The surface this binder covers on the bacterial ribonuclease P protein component is a patch of beta sheet flanked by helices and loops. It combines nonpolar side chains with polar ones, including several positively charged arginines and a lysine.

The target sequence is: MSQQSFTRNDRLRNQAEIRLALREGKKRSFPELVFYRLDNDLGHARIGFAVSRKVGKAVYRNRLKRRLREAFRLSAGRYLPYDLMVVARPAARDAAYSVLRGRLDSVLR

The starting design is a helical minibinder of 76 residues: NEEEERQERFIELLFSLVISYGVDPERHQRAERELGEMGYSKFEIDDLQAIAENFYSESGNEEAFEDFARELFKAV

Computed backbone of the complex, before any changes:
Amino acid sequence: MSQQSFTRNDRLRNQAEIRLALREGKKRSFPELVFYRLDNDLGHARIGFAVSRKVGKAVYRNRLKRRLREAFRLSAGRYLPYDLMVVARPAARDAAYSVLRGRLDSVLR
Amino acid sequence: NEEEERQERFIELLFSLVISYGVDPERHQRAERELGEMGYSKFEIDDLQAIAENFYSESGNEEAFEDFARELFKAV
């Protein structure tokens, strides 16, 4: 398996853990994305996504999620012990990959 | 009390954002307006809708949504 694969262990999906990140996490806001970052004790990062229907139809939302997962998968910060909740704003739909990647790298350090 | 009433209103409006978007524009616009009257900015309302939609699509459970929204109110 590729070290850069996105797996179930990379996902922040548990309801209680998502609520904790939103409640206690450090918030960083950008025009395209909002991040909530909370320390974990897992020895690696996890990422969750909230992508509103205001971003667009399912094809656009799924493409955006795939691009964010790829950015996470390739990030050196994926080995840091953070739970990261990402809220995508409508501006994320048409943002360049390099912008999305740069935002993600800036909060996973 | 006022905080409890505000919390219950928040929960109701948040649920309205989720179930009305794309289906009942008048209800959706009213929910956005009322959240604005409660002090949330347009950006915050969009963020709240995204968060709530993500949760509801995973659970589909109104009781679980209410519990989630109650906790979200405390966070925002």
């Amino acid at each position: 398996m590729s070290q850069q694969s996105f797996t179930r262990n990379d996902r922040l999906r548990n309801q209680a853990e998502i609520r904790l990140a939103l409640r206690e996490g450090k918030k960083r806001s950008f025009p395209e994305l909002v991040f909530y970052r909370l320390d974990n004790d897992l020895g690696h990062a996890r990422i969750g996504f909230a992508v509103s229907r205001k971003v667009g139809k399912a094809v656009y939302r799924n493409r955006l999620k795939r691009r964010l997962r790829e950015a996470f998968r390739l990030s050196a910060g994926r080995y840091l012990p953070y739970d990261l909740m990402v809220v995508a704003r409508p501006a994320a739909r048409d943002a360049a990959y390099s912008v999305l990647r740069g935002r993600l790298d800036s909060v996973l350090r | 009390n006022e905080e409890e009433e505000r919390q219950e209103r928040f929960i109701e409006l948040l649920f309205s954002l989720v179930i009305s978007y794309g289906v009942d524009p008048e209800r959706h616009q009213r929910a956005e307006r009322e959240l604005g009257e409660m002090g949330y900015s347009k950006f915050e309302i969009d963020d709240l809708q995204a968060i709530a939609e993500n949760f509801y699509s995973e659970s589909g459970n109104e009781e679980a949504f209410e519990d989630f929204a109650r906790e979200l109110f405390k966070a925002v």

Every structure here is computed, and every effect comes from comparing predicted interfaces rather than from measurement.

In the binder's third helix, Asp47 forms a salt bridge with target Arg89 and touches target Val87, while Ile51 rests against target Leu22 and Val87. Does D47E+I51V bring a predicted gain, a loss or no change?

A loss. The mutant cannot be placed reliably on the target, so its contacts are unknown. Lengthening the acid may disturb its pairing, and shortening the isoleucine may leave a gap, but the two effects cannot be separated.

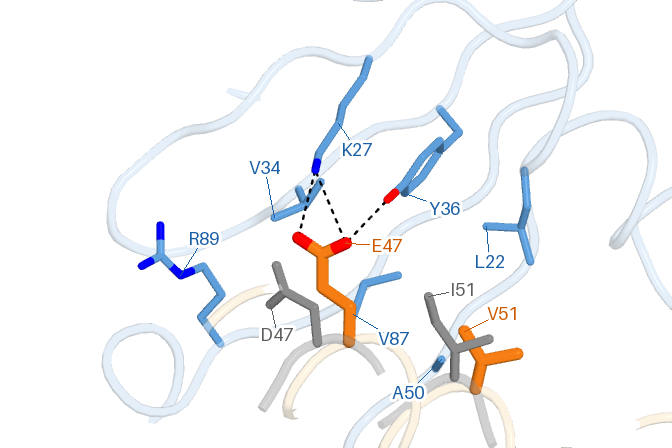
D47E+I51V is shown near target Leu22, Val87 and Arg89, with old side chains in gray, new ones in orange and target residues in blue. Here and below, any dashes link polar atoms that lie close in one sampled model; the text follows the consensus of the predictions, so the two can differ.

In the model, does D47W alone, replacing the acid beside target Val87 and Arg89, tighten or loosen the complex?

It loosens it greatly, and no dependable arrangement emerges. Tryptophan cannot form the salt bridge, and its large ring system probably fits poorly against the sheet.

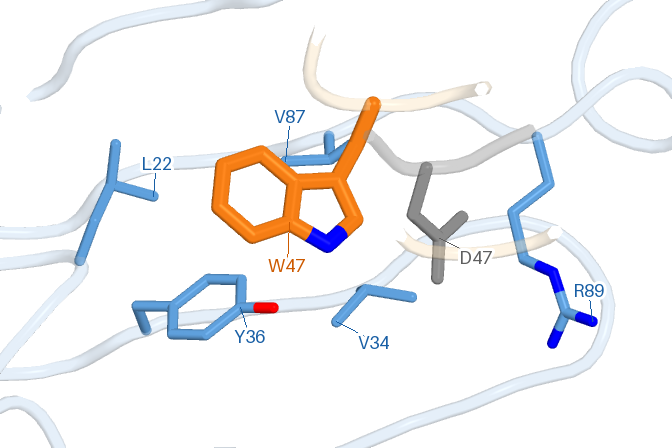
D47W is shown with target Leu22, Val34, Tyr36, Val87 and Arg89.

Binder Glu53, in the third helix, pairs with target Arg53 and hydrogen-bonds to its backbone and to target Ser52. Binder Glu71, in the fourth, touches target Arg19 and pairs with target Arg23. If E53K+E71D were the only difference from the start, would predicted binding stay the same?

No, it would fall sharply. The new contacts are uncertain, but lysine brings a positive charge toward an arginine, and the shorter aspartate may struggle to reach its partner. Either could be responsible.

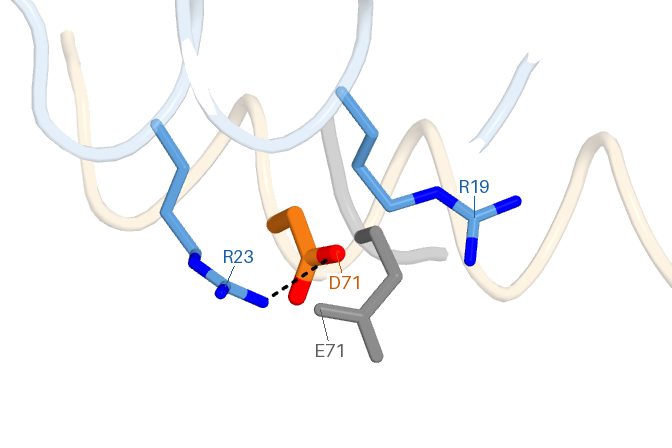
E71D is shown with target Arg19 and Arg23.

The binder's Ala50, in the third helix, sits against the target's own Ala50 and Ser52. Is the binder improved by A50S?

It appears not; predicted binding worsens, and the model settles on no clear placement. Serine is only a little larger, so the likely cost is burying a hydroxyl in a close contact without a good hydrogen-bond partner.

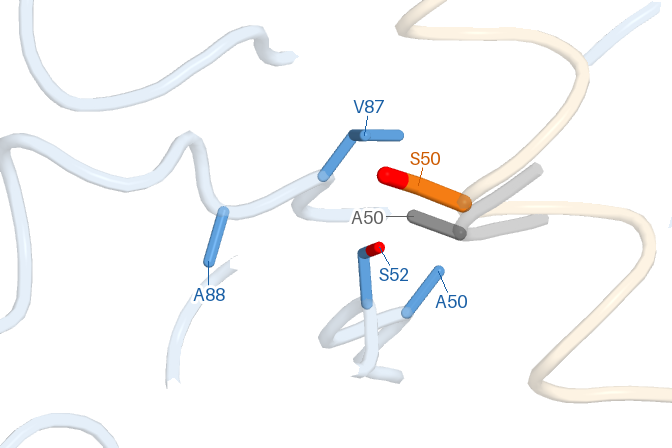
The binder's A50S is shown with target Ala50, Ser52, Val87 and Ala88.

Further along the third helix, binder Phe55 leans on target Gln15. Should F55N be avoided?

No, it boosts predicted binding. Asn55 makes a hydrogen bond to target Gln15, suggesting that this polar side chain is better served by another amide than by an aromatic ring. The mutant becomes the best design so far.

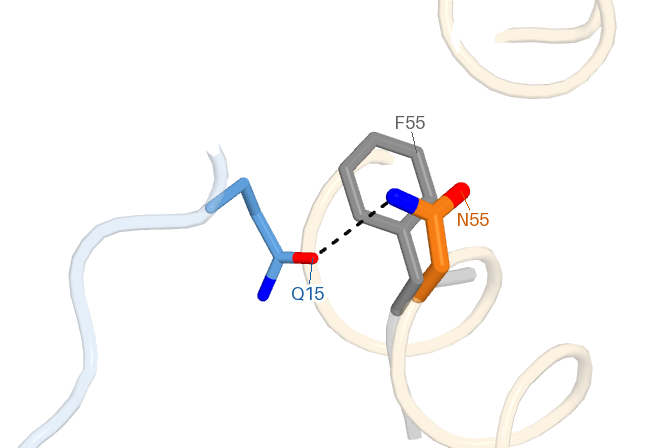
F55N is shown with target Gln15.

Near the end of the fourth helix, binder Ala75 touches target Arg23. With F55N in place, is a gain, a loss or no change expected from A75M?

A gain. Met75 keeps that contact and also reaches target Leu22, while binder Glu71 picks up a salt bridge to target Arg19. The long, flexible side chain probably covers nonpolar surface beyond alanine's reach. A75M joins F55N in the best design so far.

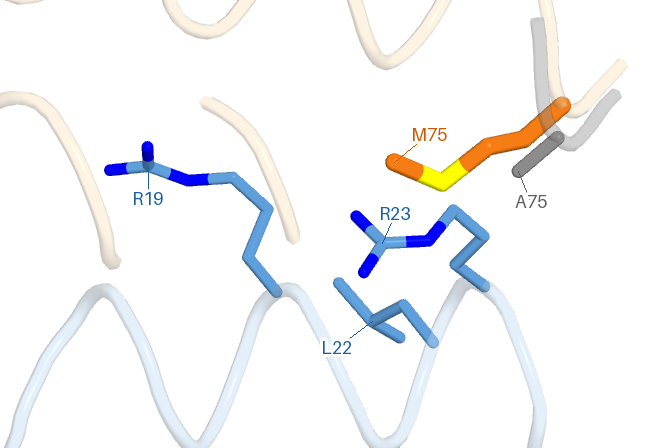
A75M is shown with target Arg19, Leu22 and Arg23.

Binder Asp47 still meets target Val87 and Arg89, and binder Glu58, in the third helix, now lies against target Gln15. Does D47E+E58L tighten or loosen the modelled complex?

It loosens it. Leu58 stays against target Gln15, but Glu47 changes partners on the target, pairing with Lys27, touching Val34 and hydrogen-bonding to Tyr36. These contacts may be worth less than the ones given up, although removing the charge at binder position 58 could also contribute.

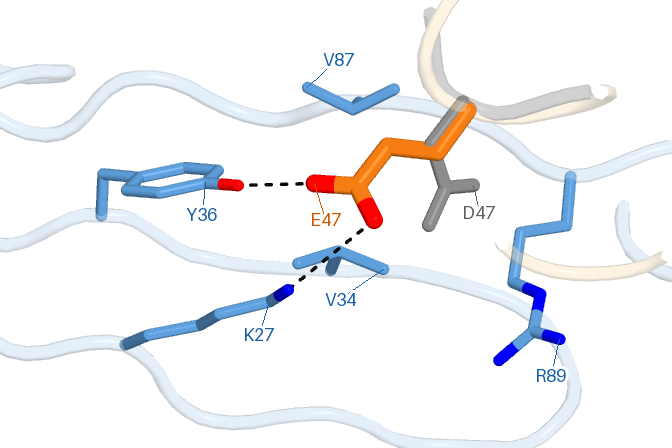
D47E is shown with target Lys27, Val34, Tyr36, Val87 and Arg89.

Tyr21, in a binder loop, lies against target Arg53 and Lys54, and binder Ala50 still faces target Ala50 and Ser52. If Y21F+A50E were the only difference from the best design so far, would computed binding hold steady?

No, it would drop steeply, leaving no trustworthy picture of the complex. Since even serine is unfavorable at binder position 50, a larger, charged glutamate is the likelier cause. Loss of the tyrosine hydroxyl is not tested separately.

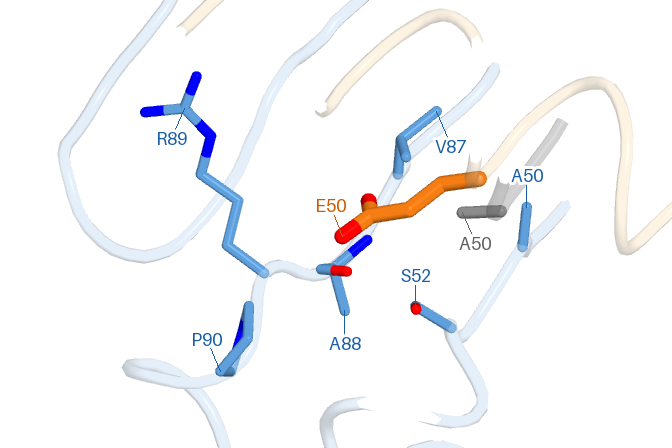
The binder's A50E is shown among target residues including Ala50, Ser52 and Val87.

From the second helix, binder Glu32 forms a salt bridge with target Lys54. Does E32V improve the binder?

It appears not; predicted binding is much worse. Val32 makes no lasting contact with the target, and binder Glu71 loses its bridge to target Arg19. The acid may matter because it helps offset the repulsion between target Lys54 and the binder's nearby Lys42.

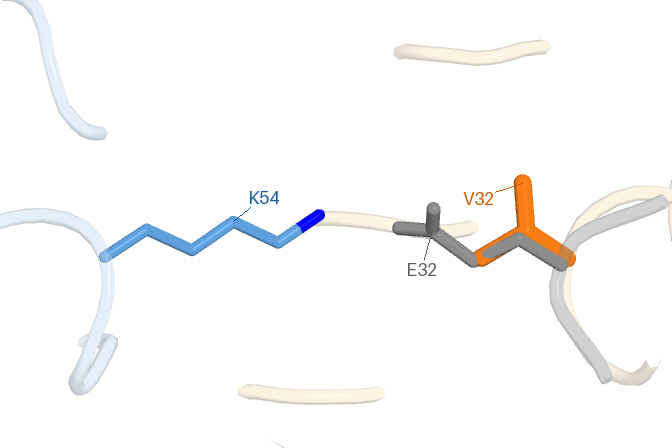
E32V is shown with target Lys54.

Binder His28, in the second helix, only grazes target Lys54, while binder Glu53 touches target Ser52 and holds target Arg53 by a salt bridge and a backbone hydrogen bond. Should H28W+E53Y be avoided?

Not necessarily; the pair is about neutral in the prediction, though it is not kept. Trp28 lies against target Lys54 and Tyr53 against target Arg53. That lysine loses its bridges to binder Glu32 and Asp46 but also escapes binder Lys42, and Asp46 now touches it and hydrogen-bonds to target Ser52. New packing and reduced repulsion plausibly balance the lost charge pairs.

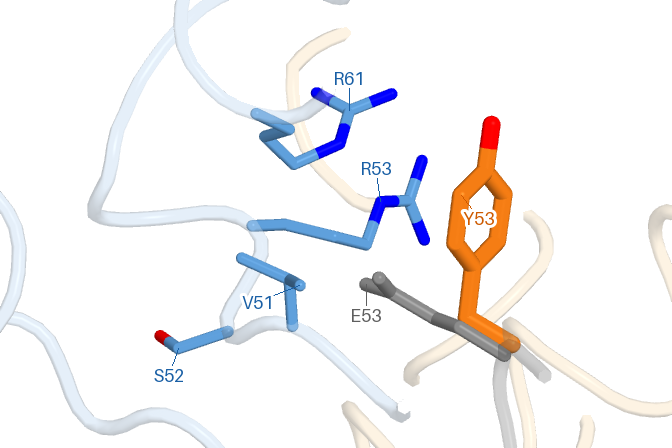
E53Y is shown with target Val51, Ser52, Arg53 and Arg61.

Binder Ala64, in the fourth helix, has no regular partner on the target. Does the model give a gain, a loss or no change for A64E?

Essentially no change. Glu64 just brushes target Arg19, while binder Glu71 loses its bridge to that arginine. The added acid seems too peripheral to help, and alanine stays.

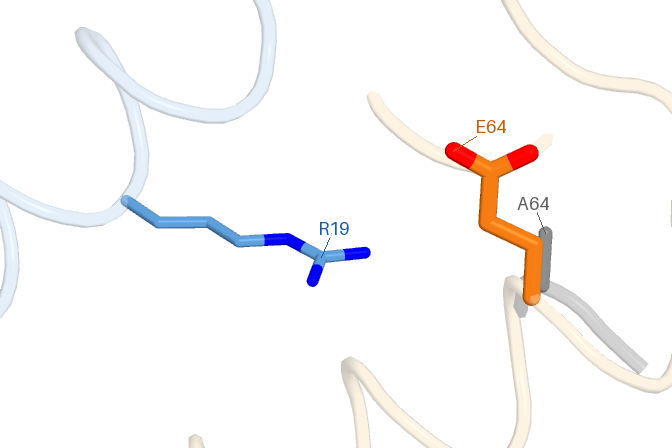
A64E is shown with target Arg19.

Asn61 sits in a binder loop and makes no consistent target contact. Does N61S tighten or loosen the predicted complex?

Neither; it is about the same. Ser61 also stays clear of the target, which probably explains why exchanging these small polar residues matters so little. The swap is left behind.

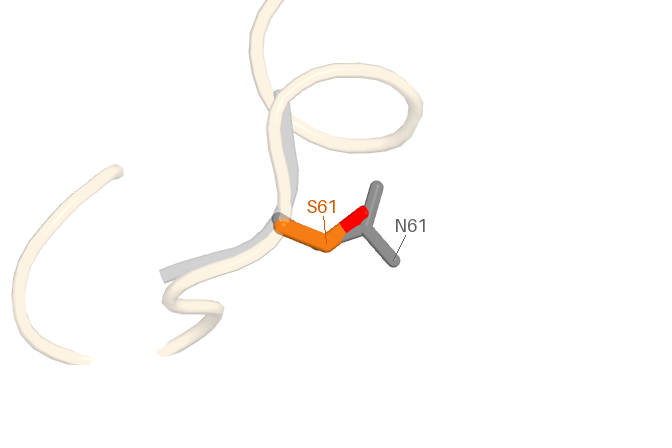
N61S is shown, with no target residue near enough to draw.

Binder Asn55 hydrogen-bonds to target Gln15. If N55D were the only change to the best design so far, would predicted binding remain the same?

Yes, roughly, so Asn55 stays. Asp55 keeps the hydrogen bond and adds a salt bridge to target Arg19. However, binder Glu71 loses its hold on that arginine, and binder Asp47 loses contact with target Val87. The new bridge may simply take a partner from an existing one.

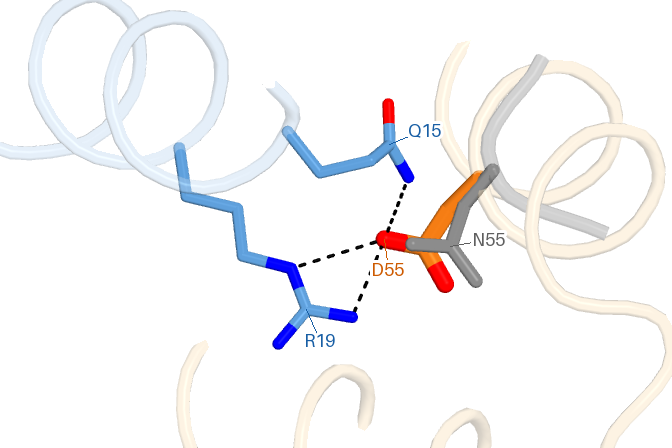
N55D is shown with target Gln15 and Arg19.

Val23, in a binder loop, has no stable target contact, while binder Phe43, in the third helix, rests on target Arg89. Is the design improved by V23K+F43N?

It appears so; predicted binding strengthens, and both swaps are carried forward. Asn43 still rests on target Arg89 and Lys23 finds no partner, so the contacts do not explain the gain. Polar side chains may suit these sites better, but neither swap can be credited alone.

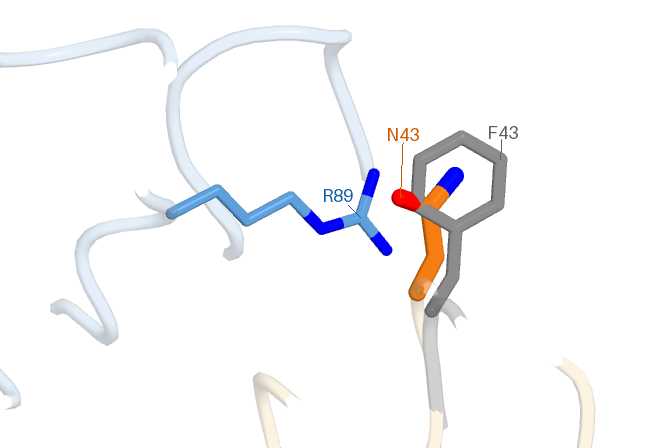
F43N is shown with target Arg89.

Binder Glu58 now pairs with target Arg13 and touches target Gln15. Binder His28 skims target Lys54, and Asp67, in the binder's fourth helix, has no steady partner across the interface. Should H28A+E58Q+D67S be avoided?

No, it raises predicted binding and gives the new best design so far. Gln58 trades the salt bridge for a hydrogen bond to target Gln15, still lying against it. Neither Ala28 nor Ser67 engages the target, but binder Gln49 gains a hydrogen bond to target Lys54, perhaps using room left by the histidine. The new hydrogen bonds may explain the gain, though each swap's share is unknown.

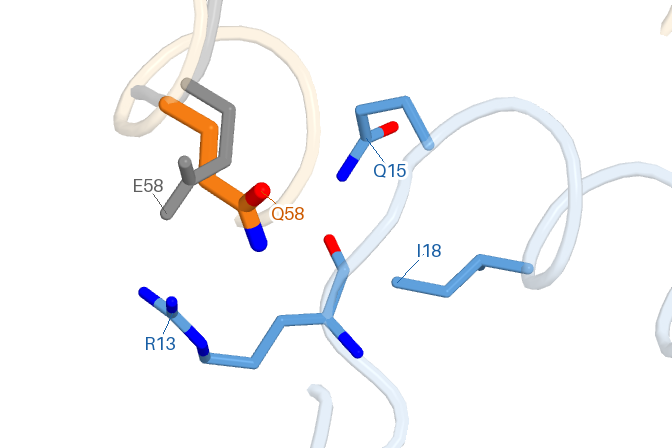
E58Q is shown with target Arg13, Gln15 and Ile18.

In this updated design, binder Ala64 still lacks a regular target contact. Is the prediction for A64E here a gain, a loss or no change?

No appreciable change, and the swap is not kept. Glu64 again makes only glancing contact with target Arg19. Placing an acid in the general vicinity of an arginine is apparently not enough.

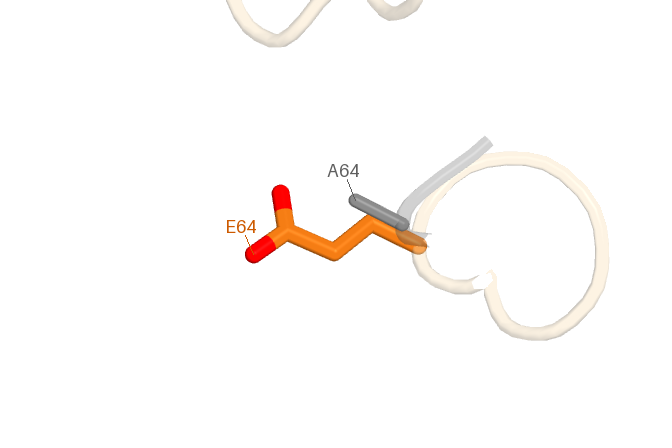
A64E is shown, with no target residue close enough to include.

Binder Asp47 meets target Val87 and Arg89, binder Glu53 touches target Arg53 and hydrogen-bonds to its backbone, and binder Gln58 hydrogen-bonds to target Gln15. Does D47N+E53V+Q58M tighten or loosen the computed complex?

It loosens it severely, and the mutant has no reliable position on the target. Asparagine lacks the charge for a salt bridge, while valine and methionine lack the polar groups that made the hydrogen bonds. Any or all of these losses could account for the result.

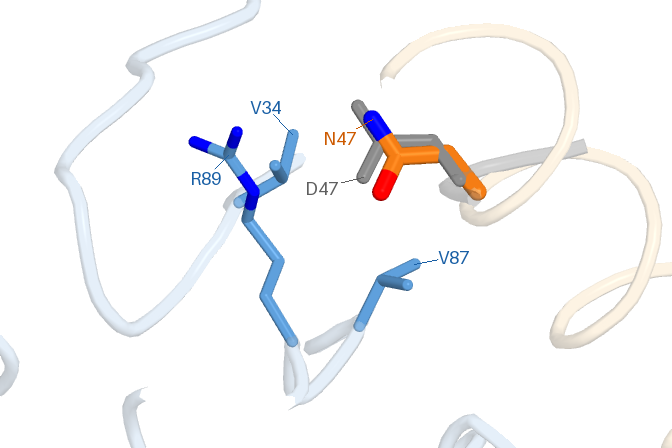
D47N is shown with target Val34, Val87 and Arg89.

The best design overall carries V23K+H28A+F43N+F55N+E58Q+D67S+A75M. It is predicted to bind far better than the start, and its interface is modelled with confidence.

Its sequence is: NEEEERQERFIELLFSLVISYGKDPERAQRAERELGEMGYSKNEIDDLQAIAENNYSQSGNEEAFESFARELFKMV

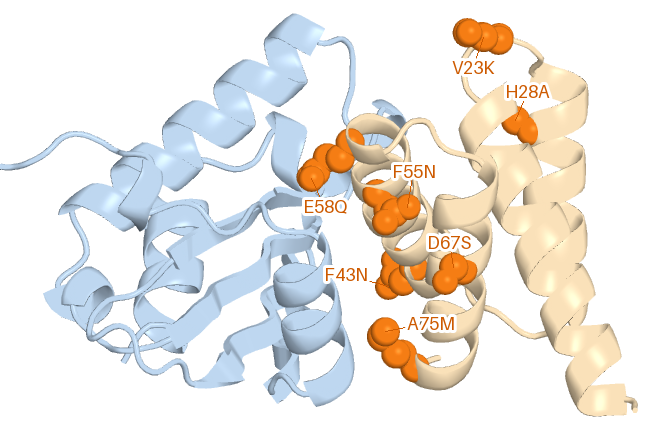
The whole final complex is shown with the target in pale blue, the binder in pale orange and the side chains that differ from the start as orange spheres.

The predictions favor a binder whose third helix fits closely against the target's sheet. Binder Ala50 supplies a small nonpolar contact, with Ile51 beside it covering target Leu22 and Val87. Aspartate is the preferred residue at binder position 47, opposite target Arg89: every mutant that replaces it fares worse, though only tryptophan is tested alone.

Around this center, the favored design sets binder Glu32 and Asp46 against target Lys54, and binder Glu71 against target Arg19 and Arg23. Binder Tyr21 and Glu53 hold target Arg53, although tyrosine at binder position 53 is tolerated together with H28W. Target Gln15 appears to prefer hydrogen-bonding partners, namely asparagine or aspartate at binder position 55 and possibly glutamine at 58. At binder position 75, the model favors a longer nonpolar side chain, methionine, that reaches target Leu22.

The predictions argue against polar or charged replacements at binder position 50, bulk at 47, simply removing the acid at 32 and, less certainly, a positive charge at 53. They also give little reward for extra acids that only skim an arginine or compete for one that is already paired.